# Designing a minibinder for a RuvC-like resolvase

The target is a RuvC-like resolvase from unclassified Caudoviricetes.

Target sequence: MNLCQCKCRYLLAIDPGLATGLSMIDLINPDDPVVLWSKELSVEEFWEVSEHYISRNDIHVVIERFIITPETGKLTEAPWSLELIGHVKFLCWKYARVVDLQAPSQKDFASNEKLRAVNFWHVGGEGHANDSLRHAMIWIVEHNRKWTRKLLV

Starting binder: FDFDDDDYYYFYDDESGKWYRVSKKKAKKYKKEYKKLKKKAKELLKDIAKADDDEEVDKDLDKYDNLKEEMAKKAGLPDVDAFFDLISVILN

Predicted complex (target, then binder):
């Protein structure tokens, strides 16, 4: 599934939607991941900046999966999250970047308490930036199992 | 599949290229199993906090990984990612 050997310096975590959560994590010290920034972007803002980040040769991308159901076929237009995921997957293909998709239910394991315990916290907004940090947390735990000790508050 | 059958949940898995369905009766069972998984994950994290070395941490995390794989197998799904997709559909 994953083409990357998990040696990328940066992790870009994305909660796609009308208001997109976007977070950049520095992984240079794998035992101490650091949030460089976390923000919420409009669709237009995300389109303007996403290629800049994804074109980096030292970045790994994790993004929330959109689950396709028969109800999706009843929509007159694609949901914004589905369109944004397609955009991200295209860019990752174009630049040969690794992209991991995570089910929405995985966020249940990255509680607010755990986010705060490791300084994975965004103040303000509607919580989309924090949701992107939840996906980052789950990804990091799966790729650095020792980091999980820091999540016990 | 007859997508008009209200007794089922359906979702598409990009990786396998297949549609999956789960009866709503079974989905209720898997939702209960998911809650048990979350509880066991919390208990395993407590054990990890008490672990004296990395070998004990790895052993506890392997137990958690095996539990997730068991849940996917019981649900008839190809992997753990598909199990979490099912749970996402059920919870929404």
């Amino acid at each position: 599934m994953n083409l990357c050997q998990c040696k990328c310096r940066y992790l870009l975590a994305i909660d796609p939607g009308l208001a997109t959560g976007l977070s950049m994590i520095d992984l240079i010290n794998p035992d101490d991941p650091v949030v460089l920034w976390s923000k919420e972007l409009s669709v237009e803002e995300f389109w303007e900046v996403s290629e800049h980040y994804i074109s980096r040769n030292d970045i790994h991308v994790v993004i929330e999966r959109f689950i396709i159901t028969p109800e999706t076929g009843k929509l007159t237009e694609a949901p914004w999250s589905l369109e944004l995921i397609g955009h991200v997957k295209f860019l990752c293909w174009k630049y040969a970047r690794v992209v991991d998709l995570q089910a929405p239910s995985q966020k249940d394991f990255a509680s607010n308490e755990k986010l705060r315990a490791v300084n994975f916290w965004h103040v303000g907004g509607e919580g989309h930036a924090n949701d992107s940090l939840r996906h980052a947390m789950i990804w990091i735990v799966e790729h650095n199992r020792k980091w999980t000790r820091k999540l016990l508050v | 599949f007859d997508f008009d059958d209200d007794d089922y949940y359906y979702f598409y898995d990009d990786e396998s290229g297949k549609w999956y369905r789960v009866s709503k009766k079974k989905a209720k069972k898997y939702k209960k199993e998911y809650k048990k998984l979350k509880k066991k994950a919390k208990e395993l994290l407590k054990d990890i906090a008490k672990a004296d070395d990395d070998e004990e941490v790895d052993k506890d995390l392997d137990k958690y990984d095996n539990l997730k794989e068991e849940m996917a197998k019981k649900a008839g799904l190809p992997d753990v990612d598909a199990f979490f997709d099912l749970i996402s559909v059920i919870l929404n």

Every structure and binding outcome here is predicted by computer, and none is measured.

## Helices 1 and 2 and the binder's strands

What does E15→G + D54→A do to the starting binder? Predicted binding is essentially unchanged, so the start remains the current lead. Loop position 15 has no steady contact either way. In helix 2, alanine gives up D54's packing and salt bridge with target K146, while binder I48 gains contact with target R149. That bridge seems dispensable here.

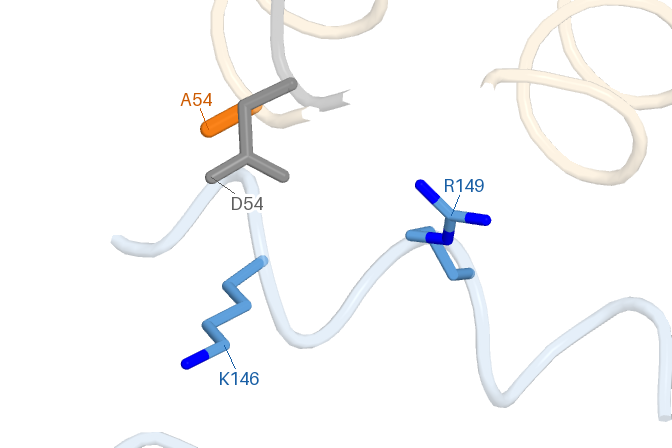
D54→A near target K146 and R149, with the old side chain gray, the new one orange and target residues blue. In every panel, a dashed line is a polar contact in that particular model; the text goes by what most predictions agree on, which may be fewer bonds.

How does Y34→K + A41→V fare in helix 1? It comes out far behind in the prediction and is dropped. Y34 hydrogen-bonds to target D108 and the S105 backbone and packs against D108 and F109, while binder A41 also meets F109. The mutant has no reliably modelled pose, so its contacts cannot assign blame.

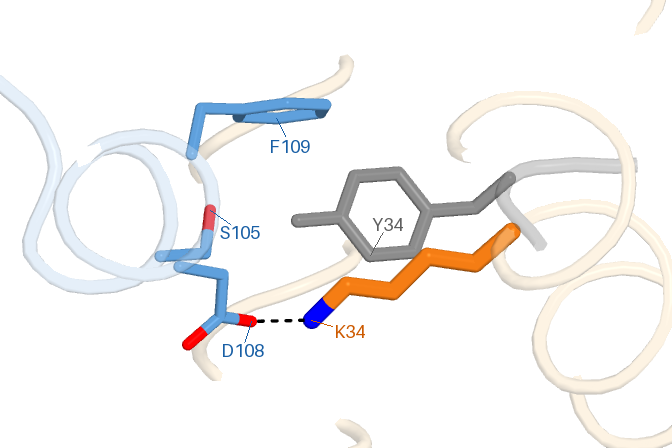
Y34→K beside target S105, D108 and F109.

What about Y10→V + W19→Y in strands 1 and 2? Predicted affinity decreases, and the lead stands. V10 still rests on target P70, but Y19 loses tryptophan's contacts with target I68, T69 and P70. The smaller ring probably cannot cover that stretch.

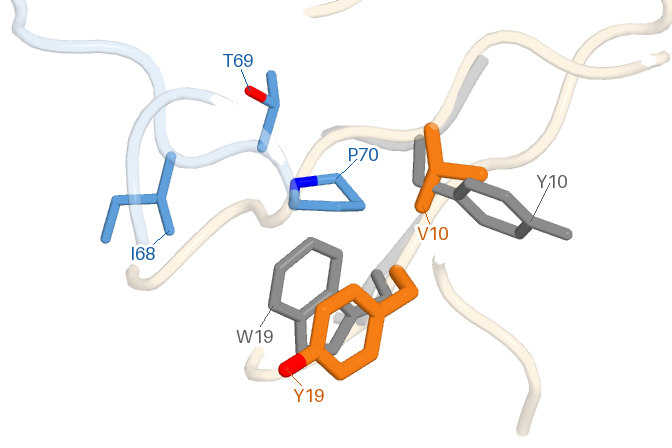
Y10→V + W19→Y beside target I68, T69 and P70.

What follows from K38→E + D54→S, one edit each in helices 1 and 2? Predicted binding is reduced, and neither is kept. In the lead, K38 lies against target F109 and D54 pairs with target K146; the mutant's pose is uncertain. Since losing D54 was tolerated earlier, suspicion falls on E38, whose charge could repel target D108.

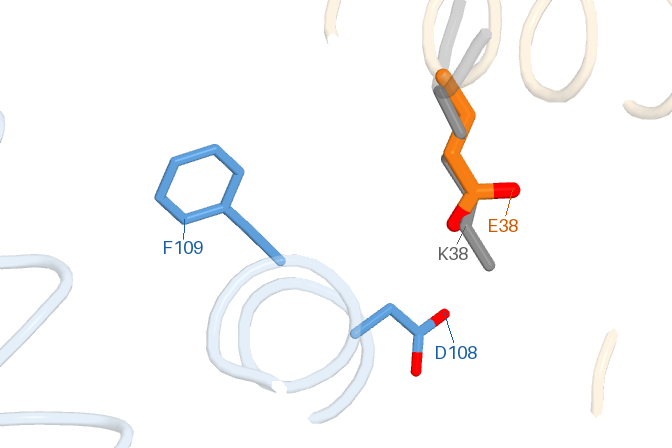
K38→E near target D108 and F109.

How does L37→Q + L61→M, in the same two helices, compare? This mutant falls behind in the prediction and is set aside. M61 keeps leucine's contact with target R145, but polar Q37 leaves target F109. Binder Y34 also loses F109 and its bond to the target S105 backbone. Poorer nonpolar cover of F109 is a plausible cause.

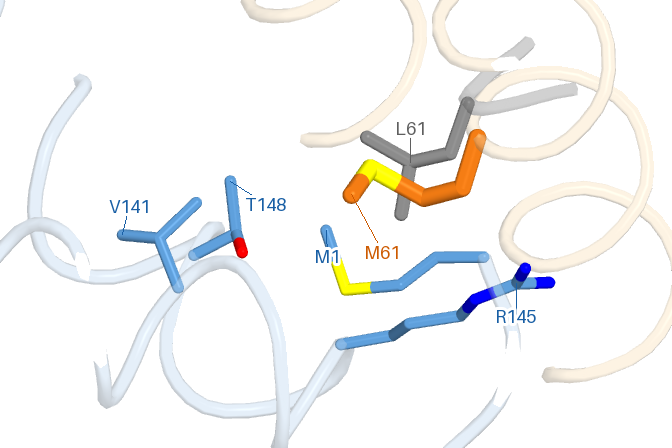
L61→M near target V141, R145 and T148.

What does Y34→A do alone? Predicted affinity decreases sharply, and the lead is retained. Alanine removes the ring and hydroxyl that engage target S105, D108 and F109, and no dependable pose emerges. This isolates position 34 as important, without separating the ring's role from the hydroxyl's.

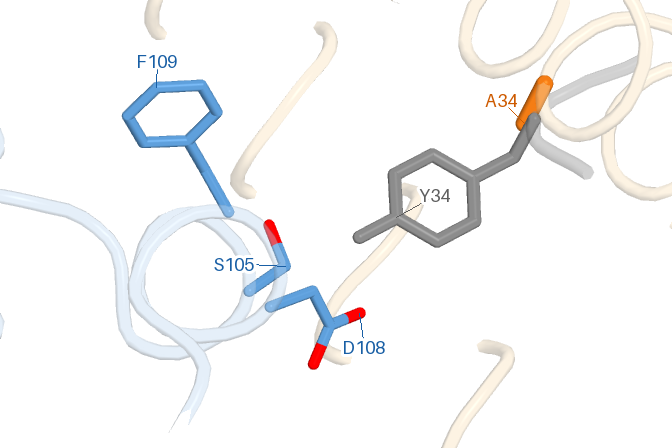
Y34→A beside target S105, D108 and F109.

What happens with Y10→V + E15→A, in strand 1 and the following loop? Predicted binding holds about level, so the lead stays. Valine keeps the contact with target P70, and position 15 still has no steady partner. This points to W19→Y as the costly edit in the earlier strand mutant.

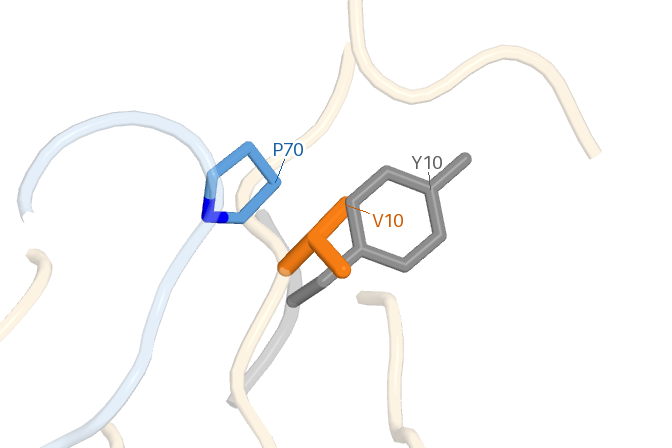
Y10→V beside target P70.

## Helix 1 and the loop after it

What comes of K38→W + A51→G + D53→E? Predicted binding is reduced, and all three are discarded. W38 still meets target F109, G51 only grazes target R149 as alanine did, and E53 loses the backbone hydrogen bond to R149. Binder L45 gains F109, but Y34 loses it and the target S105 backbone bond, and binder D14 loses its bridge to target K89. Tryptophan may crowd the patch, though the loop edits could also be responsible.

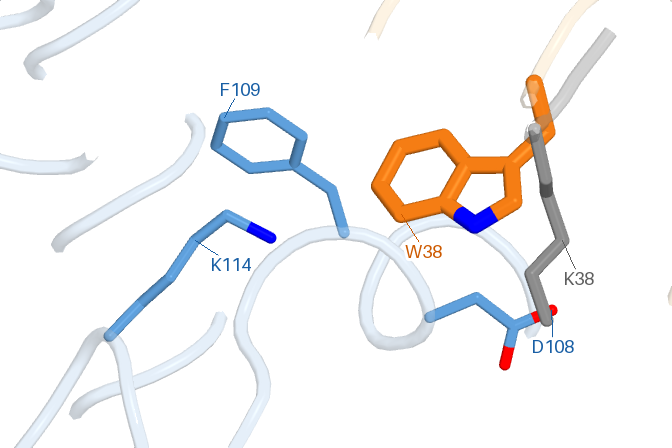
K38→W near target D108, F109 and K114.

And I48→V + A51→L, in helix 1 and the loop? It comes out ahead in the prediction and becomes the current lead. V48, like isoleucine, only brushes target R149 and L152. Position 51 now makes a backbone hydrogen bond with R149, and binder D54 gains a salt bridge to it. A better seating of the loop around this arginine may explain the gain.

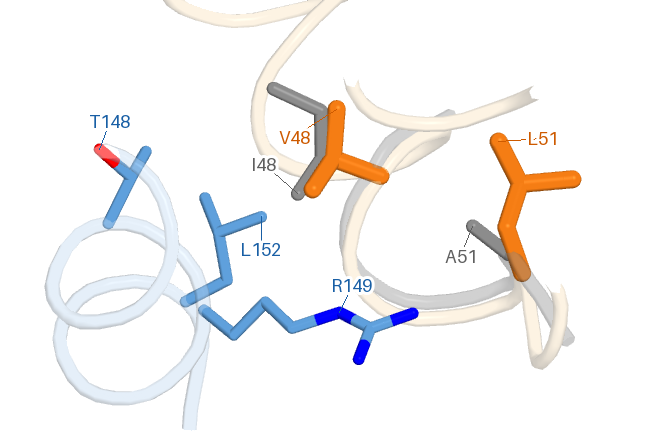
I48→V + A51→L near target T148, R149 and L152.

What is the effect of A41→S + Y64→F in helices 1 and 2? Predicted affinity increases, and both carry forward. S41 packs against target F109 as alanine did, position 64 stays at that ring's fringe, and binder L45 gains contact with target K114. These small shifts do not clearly explain the result.

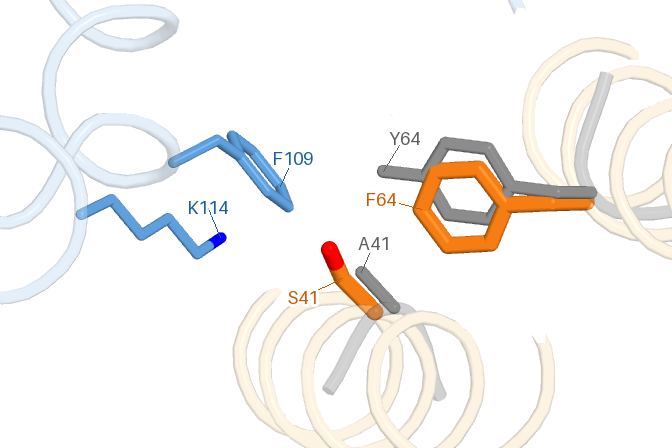
A41→S + Y64→F near target F109 and K114.

## Helix 2 opposite target R145

What does L61→F do by itself? Predicted binding is improved, giving a new lead. Leucine packed against target R145 and made a backbone hydrogen bond with it; phenylalanine lacks that bond but spans target V141, R145 and T148. Binder V57 now touches R145, and binder D58 forms a salt bridge with it. The broad ring probably fills this surface better.

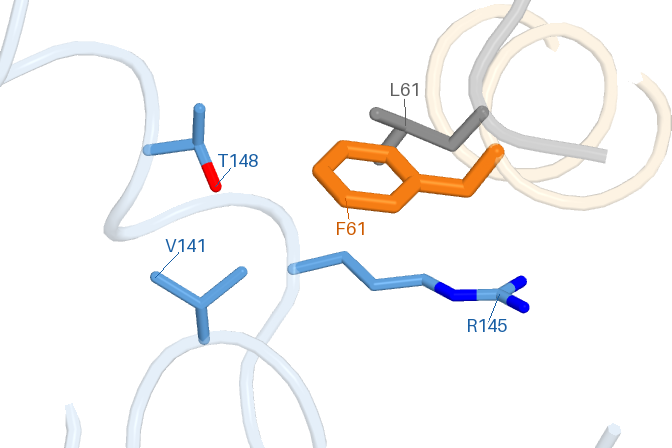
L61→F against target V141, R145 and T148.

How does D52→N + F61→K, in the loop and helix 2, turn out? It lands far behind in the prediction, so F61 and D52 stay. N52 loses a faint contact with target R149. K61 leaves target V141 and R145, lying instead on target T148 and L152. Despite some new contacts elsewhere, binder D54 loses its bridge to target K146. Swapping a ring for a positive charge while removing an acid likely suits this basic region poorly.

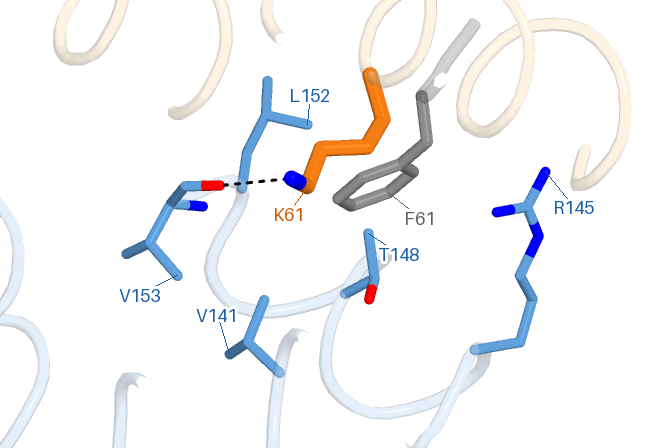
F61→K near target V141, R145, T148 and L152.

What about D62→E + D65→N in helix 2? Predicted affinity decreases, and the lead holds. Both aspartates formed salt bridges with target R145; E62 has no steady contact, and neutral N65 scarcely reaches it. Binder D54 also loses its bridge to target R149. Placement seems to matter as well as charge, since glutamate is acidic yet fails to pair.

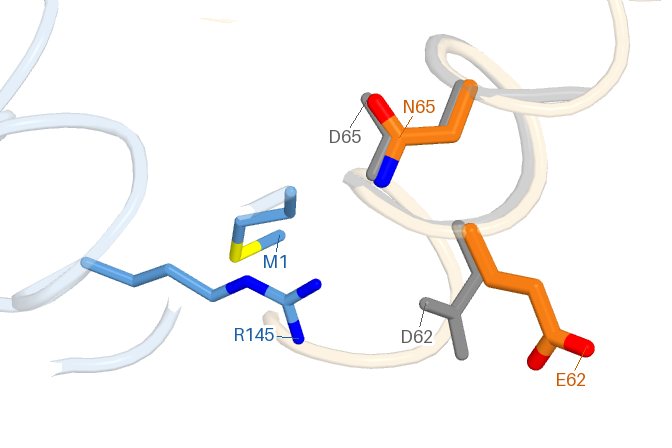
D62→E + D65→N near target R145.

## Helices 1 and 3 and nearby loops

What does K38→L + L51→S bring to helix 1 and the next loop? Predicted binding is improved, and this mutant takes the lead. L38 packs against target D108 as well as F109, plausibly a snugger nonpolar fit than lysine's. S51 preserves the backbone bond with target R149, so that bond does not require leucine. Binder V48 settles against target T148 and R149.

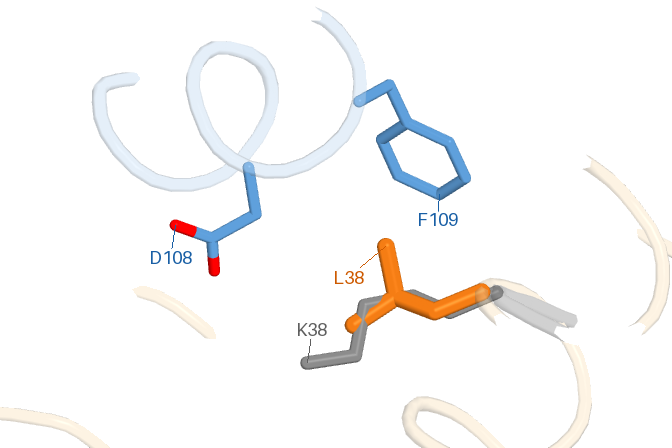
K38→L beside target D108 and F109.

How does Y34→F + L45→I + D85→E compare? It moves ahead in the prediction, and all three are adopted. F34 gives up tyrosine's hydrogen bonds but packs against target S105, D108 and F109, suggesting that the ring is what counts. I45 keeps leucine's contacts with target K114, T148, L151 and L152. In helix 3, the longer E85 retains target I67 and the R65 salt bridge while adding packing on R65. Binder D14 and E15 gain bridges to R65, and D14 also to target K89. No single edit can be credited.

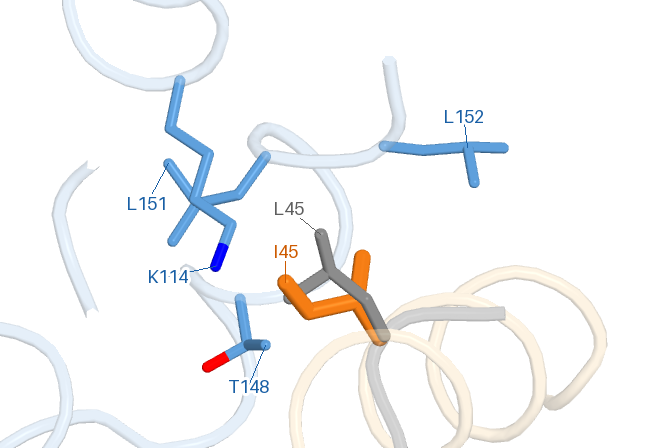
L45→I among target K114, T148, L151 and L152.

What happens with Y10→Q + E85→S, in strand 1 and helix 3? Predicted affinity barely moves, so the lead is unchanged. Q10 still touches target P70. S85 keeps target I67 but loses R65, while binder D4 gains a bridge to target K74, which may compensate.

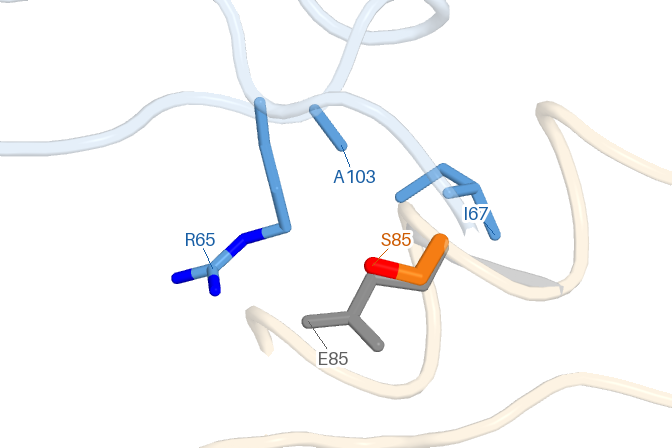
E85→S near target R65, I67 and A103.

## What the target asks of a binder

The best design is the lead that adopted Y34→F + L45→I + D85→E. It comes out far ahead of the start in the prediction, with a confidently modelled interface.

Its sequence: FDFDDDDYYYFYDDESGKWYRVSKKKAKKYKKEFKKLLKKSKELIKDVAKSDDDEEVDKDFDKFDNLKEEMAKKAGLPDVDAFFELISVILN

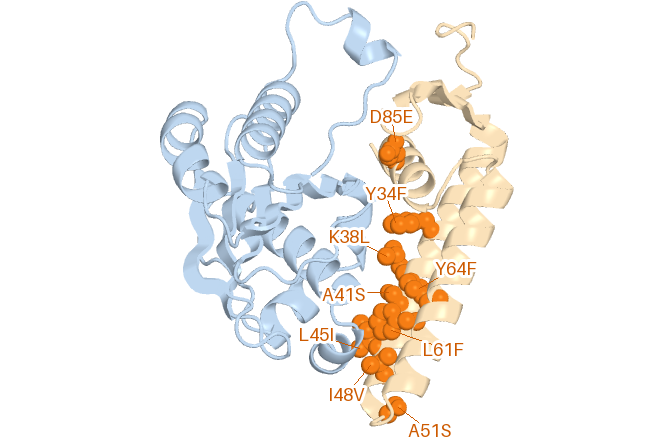
The final complex, with the target pale blue, the binder pale orange and side chains that differ from the start as orange spheres.

Around target F109, the predictions favor an aromatic ring at binder position 34, with leucines at 37 and 38 and a small residue at 41. Binder I45 extends this packing toward target L151 and L152.

At target R145, they favor F61 flanked by aspartates at binder positions 58, 62 and 65. Target R149 is met by the binder's backbone at 48 and 51 and by D54.

Along target I67 to P70, they favor keeping binder W19, while position 10 accepts several side chains. Binder Y12 hydrogen-bonds backbone to backbone with target I68, and binder F84 and S88 engage target S105, though none of these three was varied.

The predictions argue most directly against removing the ring at binder position 34. From combined edits, they also discourage lysine at 61, glutamine at 37, glutamate or tryptophan at 38, a smaller ring at 19, and disturbing the aspartates at 62 and 65.